# Design review of a minibinder against a Bacteroidota DUF3806 protein

The binder covered a surface of the Bacteroidota DUF3806 domain-containing protein built largely from loops, with strands and helices alongside. Aromatic and isoleucine side chains lay there among aspartates and small polar residues.

Target sequence: MNSDQQKIKSLLTKLVEGQEFKIKPATKEQIDIFTQRAVDNNVDSKVIQQLVDLYEVADFFNYEIIIGFHHCDDLTIFEWWGDKELWLGQRDFNTLRWTNNKFCLGDASTISFSADYEFDTLIELIEGCIKDIDKANYLDQQTK

Starting binder, 63 residues: NELEKWIVEQLIQIARFMLGLNAKDILDKAEKADSDIEKIEILLSNEKVRKAFEKVVKRRFLN

Predicted starting complex, target first:
């Protein structure tokens, strides 16, 4: 497990700490399917590697839709909004996307996407989602 | 109305995320519905979709 994968595992494990939740990697066959589709869709090799690093740690990580990533062999990643966008997953009503050369957390609009946050790396996206979750939890405590 | 349309969009996204490839049947049925209310009823008929939507609504709008 490389250093990026160790960090991804640490971040995801911390999110589900104290919960009955099993993080399960994708199989090699599933990752090969994803990789071929990503190549066929002209996804940059550095982006493919970051997503493969995630899928080798966790396939379909879905912590109660608070944050989740699609199965790596799900065609939806490539086909939901059409060309040049990847639908990586969900954060409540918001989507996790690769678009405009950024990993993005933003709305679910099918007509126009408005990113709340943009990141250069997948790990930064995961960290940003954790920060967004912590902010939401803090605000909920304020309104109690 | 705009709220109903927004709800349909959220339910479609949740259905695709929660059901993956198994979403095709429920999404096809929802597409054929005549109104946004009927689309909502169809999408919420799936237990996984409904539970996920309810959890998100509770977190975002109810406490």
């Amino acid at each position: 497990m490389n250093s990026d994968q160790q960090k991804i595992k640490s971040l995801l494990t911390k999110l589900v700490e104290g919960q009955e939740f099993k993080i399960k990697p994708a199989t090699k066959e599933q990752i090969d399917i994803f990789t071929q589709r990503a190549v066929d869709n002209n996804v940059d090799s550095k982006v493919i590697q970051q997503l493969v690093d995630l899928y080798e740690v966790a396939d379909f990580f879905n912590y109660e839709i608070i944050i989740g990533f699609h199965h790596c062999d799900d065609l939806t990643i490539f086909e939901w909004w059409g060309d040049k966008e990847l639908w990586l997953g969900q954060r409540d009503f918001n989507t996790l996307r690769w678009t405009n050369n950024k990993f993005c957390l933003g709305d679910a609009s099918t007509i126009s996407f408005s990113a709340d946050y943009e990141f250069d790396t997948l790990i930064e996206l995961i960290e940003g989602c954790i920060k967004d979750i912590d902010k939401a939890n803090y605000l909920d405590q304020q309104t109690k | 109305n705009e709220l109903e349309k927004w709800i349909v969009e959220q339910l479609i996204q949740i259905a695709r995320f929660m059901l993956g490839l198994n979403a095709k049947d429920i999404l096809d049925k929802a597409e054929k519905a005549d109104s946004d209310i009927e689309k909502i009823e169809i999408l919420l008929s799936n237990e996984k979709v409904r539970k996920a939507f309810e959890k998100v609504v509770k977190r975002r709008f109810l406490n």

All structures and effects on binding came from computation, with no experimental measurement. A script chose each round's mutations and applied them to the baseline, the best design up to that point. Mutations always refer to the binder, which met the target mainly through helices 1 and 4.

## Helix 4 and the binder's tail

Round 1 tried L21K/V56K/R59K/N63K. L21, in helix 2, had no stable target contact. On helix 4, V56 lay against target D92 and F93, while R59 engaged target E64 and I66 and formed a salt bridge with D92. The terminal N63 hydrogen-bonded to target D140. The modelled interaction got much weaker. The binder could no longer be placed reliably, so no single lysine could be blamed.

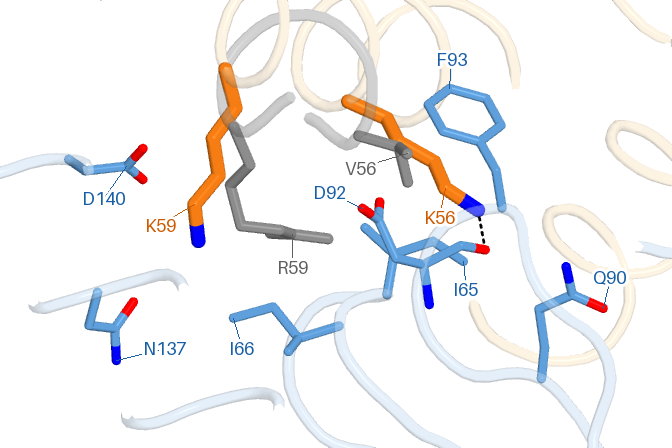
R59K and V56K near target I66, D92 and F93, with old side chains in gray, new ones in orange and target residues in blue. These views use one predicted model apiece and draw its polar contacts as dashes; the text goes by what most predictions agree on, which may be fewer bonds.

Round 2 made F61Y, on a helix 4 ring that touched target F93. It was predicted to be neutral and was not kept. The tyrosine only grazed F93, suggesting that this contact contributed little.

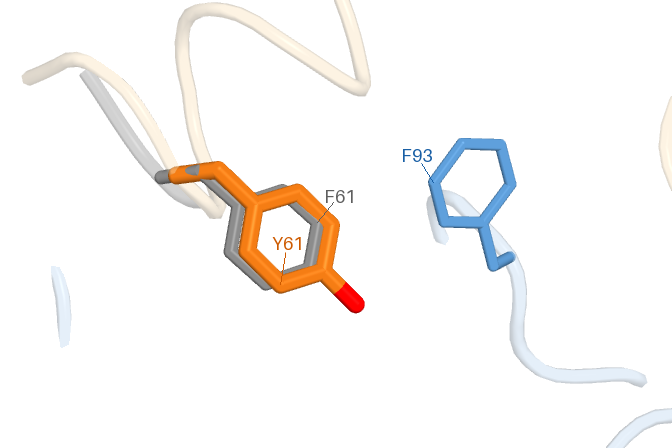
F61Y beside target F93.

Round 3 made V56A, shortening the side chain facing target D92 and F93. This was predicted to improve binding and became the baseline. Alanine kept both contacts. On helix 1, E2 reached target I111 and W6 gained hydrogen bonds to target D107 and S109, although Q13 left target A108. The smaller residue may have let both helices settle more comfortably.

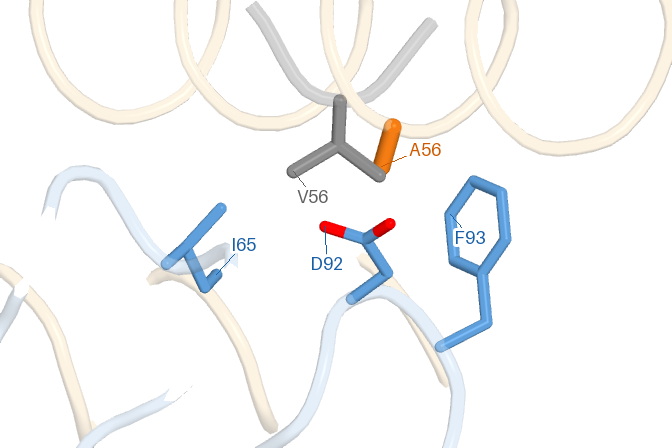
V56A beside target I65, D92 and F93.

## Helix 1 along the target's loops

Round 4 paired W6F/R60E. W6 had touched target F93 and F113 while hydrogen-bonding to D107 and S109, and R60 on helix 4 had rested on target F93. The pair was computed to be unfavorable. F6 held no lasting contact, and E60 put a negative charge near target D92. The lost indole, charge repulsion or both could have been responsible.

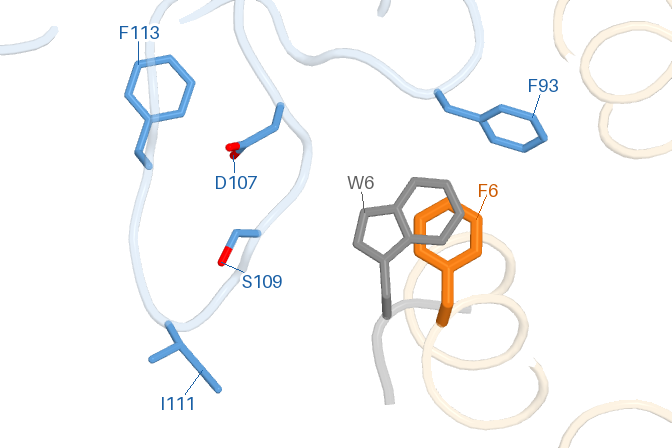
W6F among target F93, D107, S109 and F113.

Round 5 tried E9Y/A56T. E9 had lain along target S109 and hydrogen-bonded to T110, while A56 faced target D92 and F93. These mutations were expected to hurt. Y9 traded the T110 bonds for one to the target's A108 backbone, T56 kept alanine's partners, and binder W6 lost target D107 and F113. Extra bulk at either site may have displaced helix 1.

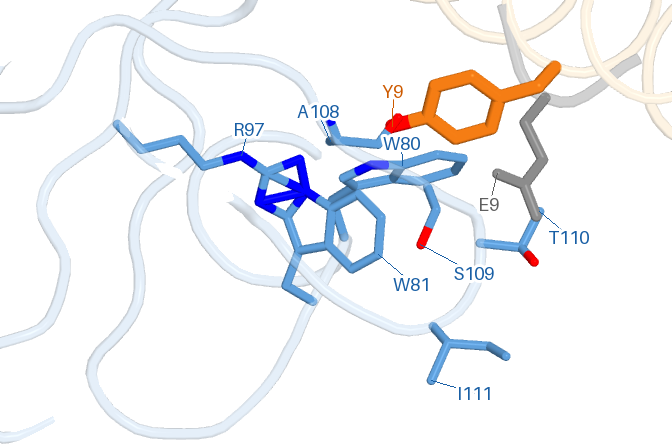
E9Y near target A108, S109 and T110.

Round 6 made F17Y, adding a hydroxyl to a ring surrounded by target N62, I65, G68, F69, H70, W87 and Q90. The prediction was strongly deleterious. Tyrosine hydrogen-bonded to target N62 but lost F69, H70 and W87. The pocket probably could not accommodate the polar group without shifting the ring.

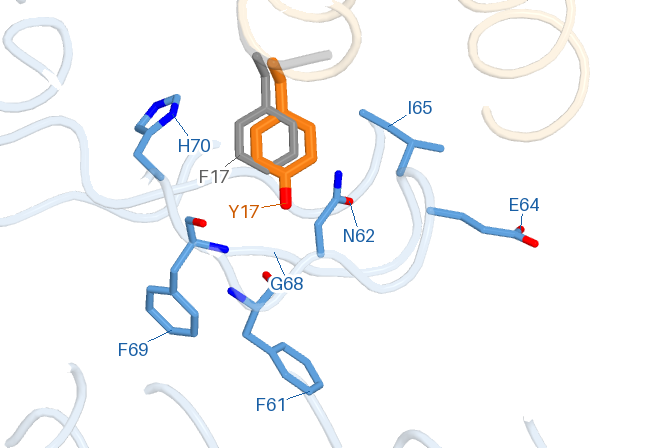
F17Y among target N62, I65, G68, F69 and H70.

## Binder position 56 and the middle of helix 1

Round 7 placed a larger residue against target D92 and F93 with A56L. The modelled interaction got weaker. Leucine added a contact with target I65, but binder E2, W6 and E9 lost their packing against target I111, F113 and S109, respectively. It may have acted as a wedge, gaining locally at the expense of helix 1.

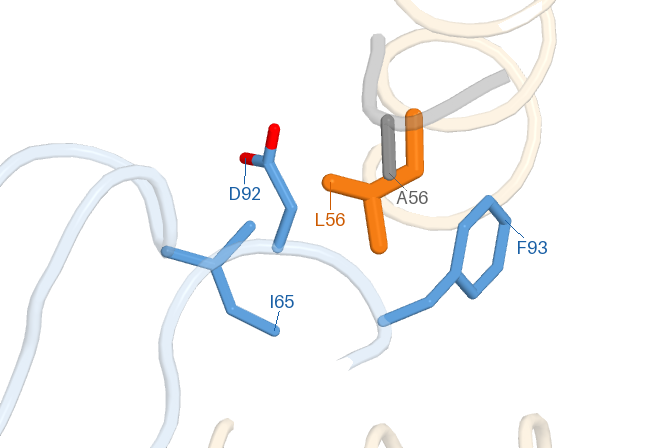
A56L beside target I65, D92 and F93.

Round 8 combined Q10K/K55I/A56L/R60M. Q10 had hydrogen-bonded to target D107 and, like A56 and R60, touched target F93. K55 on helix 4 had formed a salt bridge with target E64. The set was predicted to impair binding. K10 paired with target D107, I55 and L56 met target I65, and M60 stayed on F93, but the salt bridges from binder positions 55 and 16 disappeared. The leucine, already unfavorable alone, may have explained the decline.

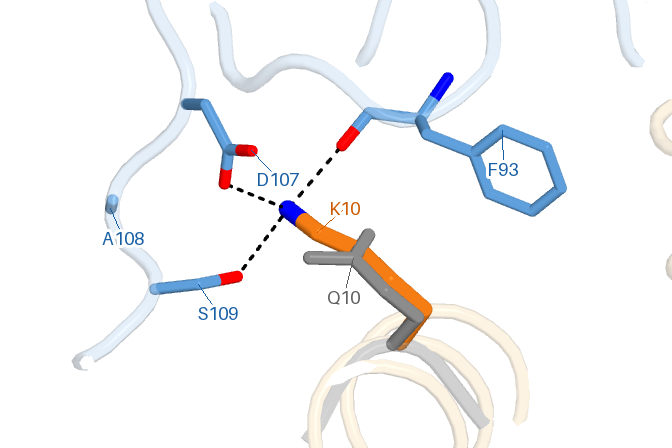
Q10K near target F93, D107 and S109.

Round 9 tried I12H/R16Q/A56L/R60H. I12 had touched target W80, and R16 had lain across target W80 and W87, with a salt bridge to D74 and a hydrogen bond to T76. A56 and R60 adjoined target F93. The result was computed to be unfavorable. H12 kept its contact and H60 bonded to target D92, but Q16 lost both polar links. That loss plausibly added to the cost of leucine.

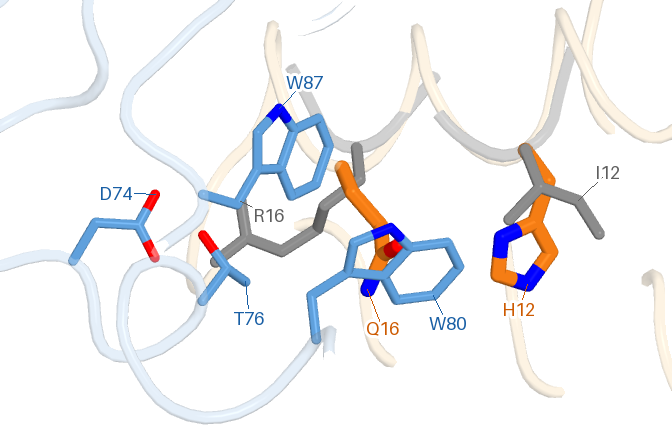
R16Q and I12H near target D74, T76, W80 and W87.

Round 10 made Q13M/M18W on helix 1, where Q13 had touched target W87 and M18 target I65. The modelled interaction got stronger, and both mutations joined V56A in the baseline. M13 contacted target W81 as well as W87, while W18 spread over target N62, I65 and I67. Broader hydrophobic coverage was the likely reason, though neither mutation was tested alone.

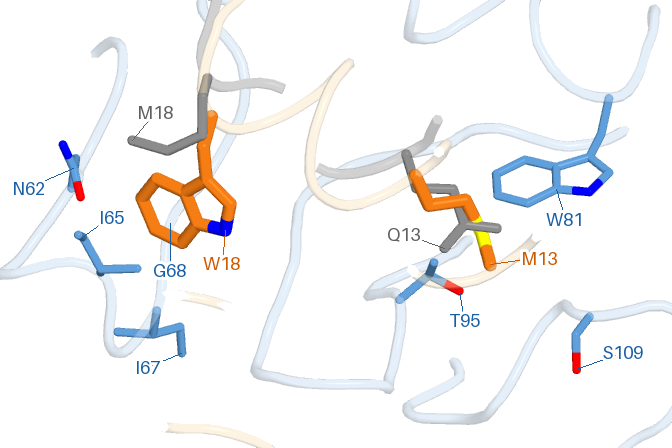
Q13M and M18W near target N62, I65, I67 and W81.

## Around target F93 and F113

Round 11 combined E2Q/W6K/R16Q/A56G. E2 had touched target I111, W6 the target's F93 and F113 rings, R16 the patch around target D74, and A56 target D92 and F93. Predicted binding fell sharply. K6 formed a salt bridge with target D107 but left both rings, Q16 lost its polar links, and Q2 and G56 made only faint contact. The new charge pair apparently could not offset these losses.

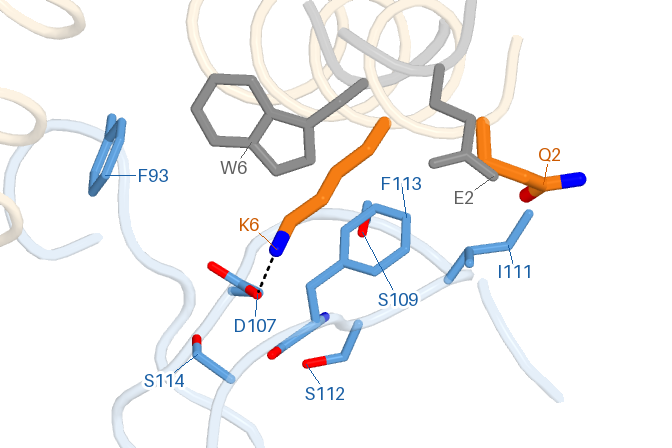
W6K and E2Q near target F93, D107, I111 and F113.

Round 12 tested Q10Y. The glutamine had rested against target F93, hydrogen-bonding to its backbone and to target D107. The mutation was expected to hurt severely. No dependable bound structure emerged, so contacts could not explain the result, but a rigid ring may not have fitted where the amide had bridged two loops.

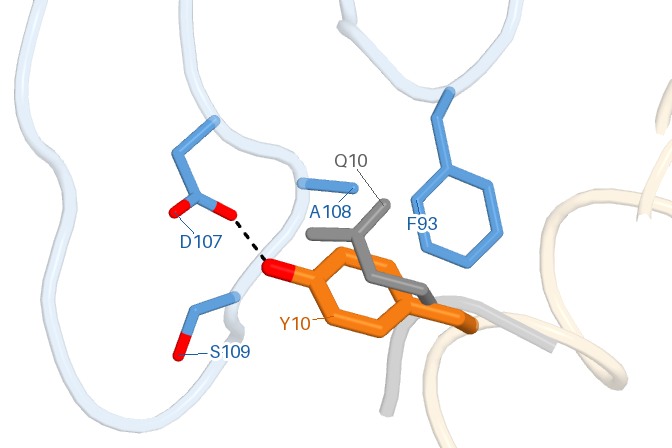
Q10Y near target F93, D107, A108 and S109.

Round 13 tried L3V/V57W/R60F/N63Q. L3, early in helix 1, had no regular partner, V57 and R60 on helix 4 touched target F93, and N63 touched target L139. The combination was predicted to be beneficial and became the baseline. W57 and F60 both met target F93, whereas V3 only brushed target F113, and Q63 target D132 and L139. Aromatic packing around F93 may have helped, but the contacts changed little and no mutation was isolated.

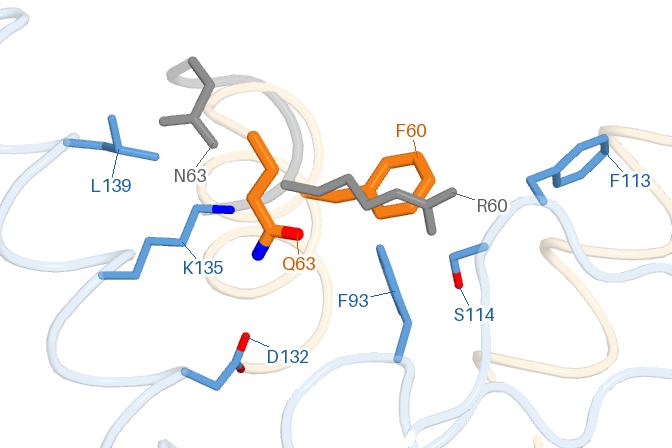
R60F and N63Q with target F93, F113, D132 and L139.

## Helix 1 across the target's aromatic residues

Round 14 made R16L/F60I. R16 had joined target D74 and T76 while lying over W80 and W87, and F60 had rested on target F93. The pair was computed to be highly unfavorable. L16 retained the tryptophans and I60 retained F93, but the bonds to D74 and T76 vanished. Hydrophobic contact seemed a poor substitute for arginine's charged tip, although losing the ring at position 60 may also have mattered.

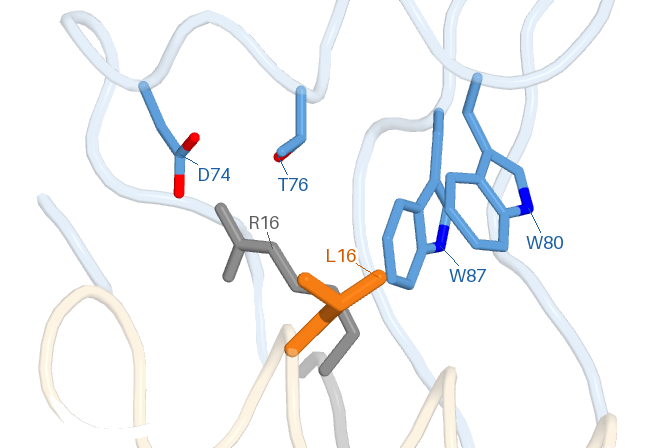
R16L near target D74, T76, W80 and W87.

Round 15 combined W6S/F17Q/K58Y/F60W. W6 and F60 had touched target F93, F17 had filled the pocket beside target W87, and K58 on helix 4 had paired with target D140. These mutations were predicted to impair binding greatly. The binder's position became too uncertain to assign contacts. Removing two aromatic anchors from helix 1 was a plausible cause.

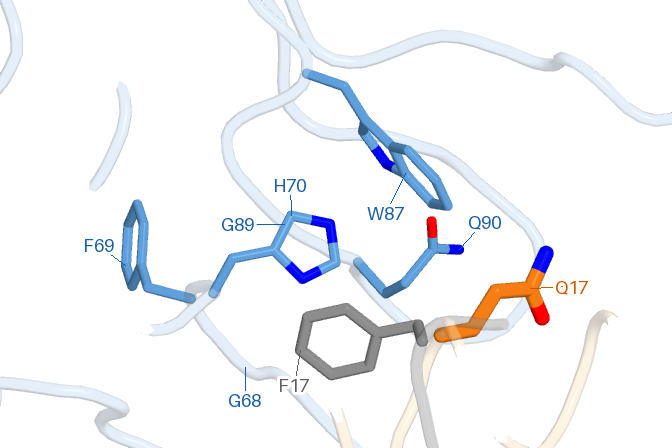
F17Q among target G68, F69, H70, W87 and Q90.

Round 16 tested W6F alone, replacing an indole that touched target F93 and F113 and hydrogen-bonded to D107. The modelled interaction became far weaker. Phenylalanine kept both rings and touched target S109 but lost the D107 bond, and binder Q10 lost its bond to S109. Tryptophan's greater size and ring NH probably both suited this partly polar site.

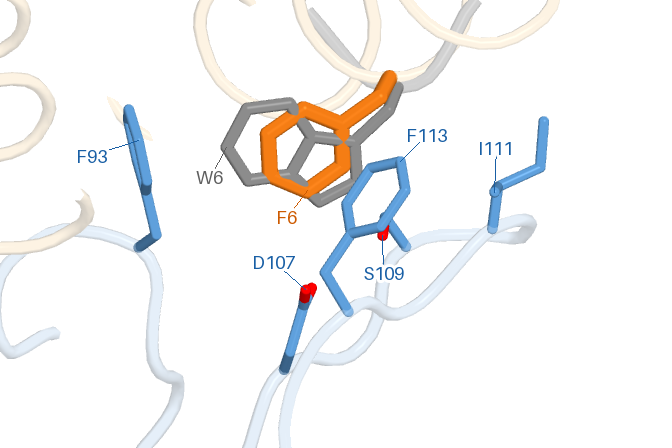
W6F beside target F93, D107, S109 and F113.

## The whole interface

The best design came from round 13 and carried L3V/Q13M/M18W/V56A/V57W/R60F/N63Q. Its interface was modelled with confidence, and it was predicted to bind far better than the starting binder.

Final sequence: NEVEKWIVEQLIMIARFWLGLNAKDILDKAEKADSDIEKIEILLSNEKVRKAFEKAWKRFFLQ

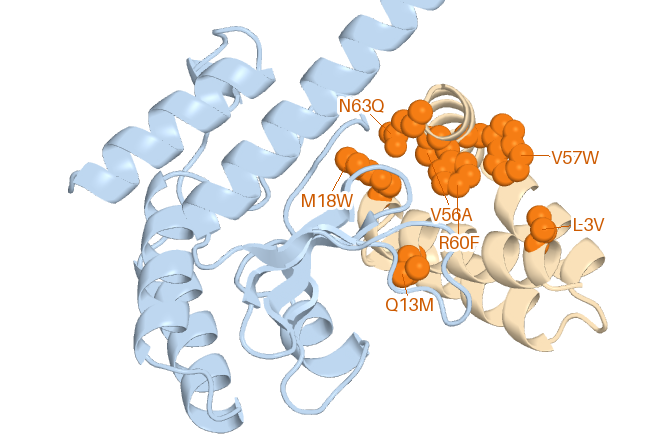
The final complex, with the target in pale blue, the binder in pale orange and side chains that differ from the start as orange spheres.

On binder helix 1, the predictions favored tryptophan at 6 against target F93, F113 and D107, glutamine at 10 between the F93 and D107 loops, and phenylalanine at 17 in the pocket beside target W87. A single mutation at each was very costly. Evidence from combined mutations also favored arginine at 16 for target D74 and T76, with methionine at 13 and tryptophan at 18 covering nearby hydrophobic surface.

On helix 4, the predictions favored a small alanine at 56 and, less certainly, aromatic residues at 57 and 60 around target F93. They argued against bulk at 56, tyrosine at 10 or 17, a smaller ring at 6 and possibly an acid near target D92. A new local contact was generally not expected to help when it cost helix 1 its existing anchors.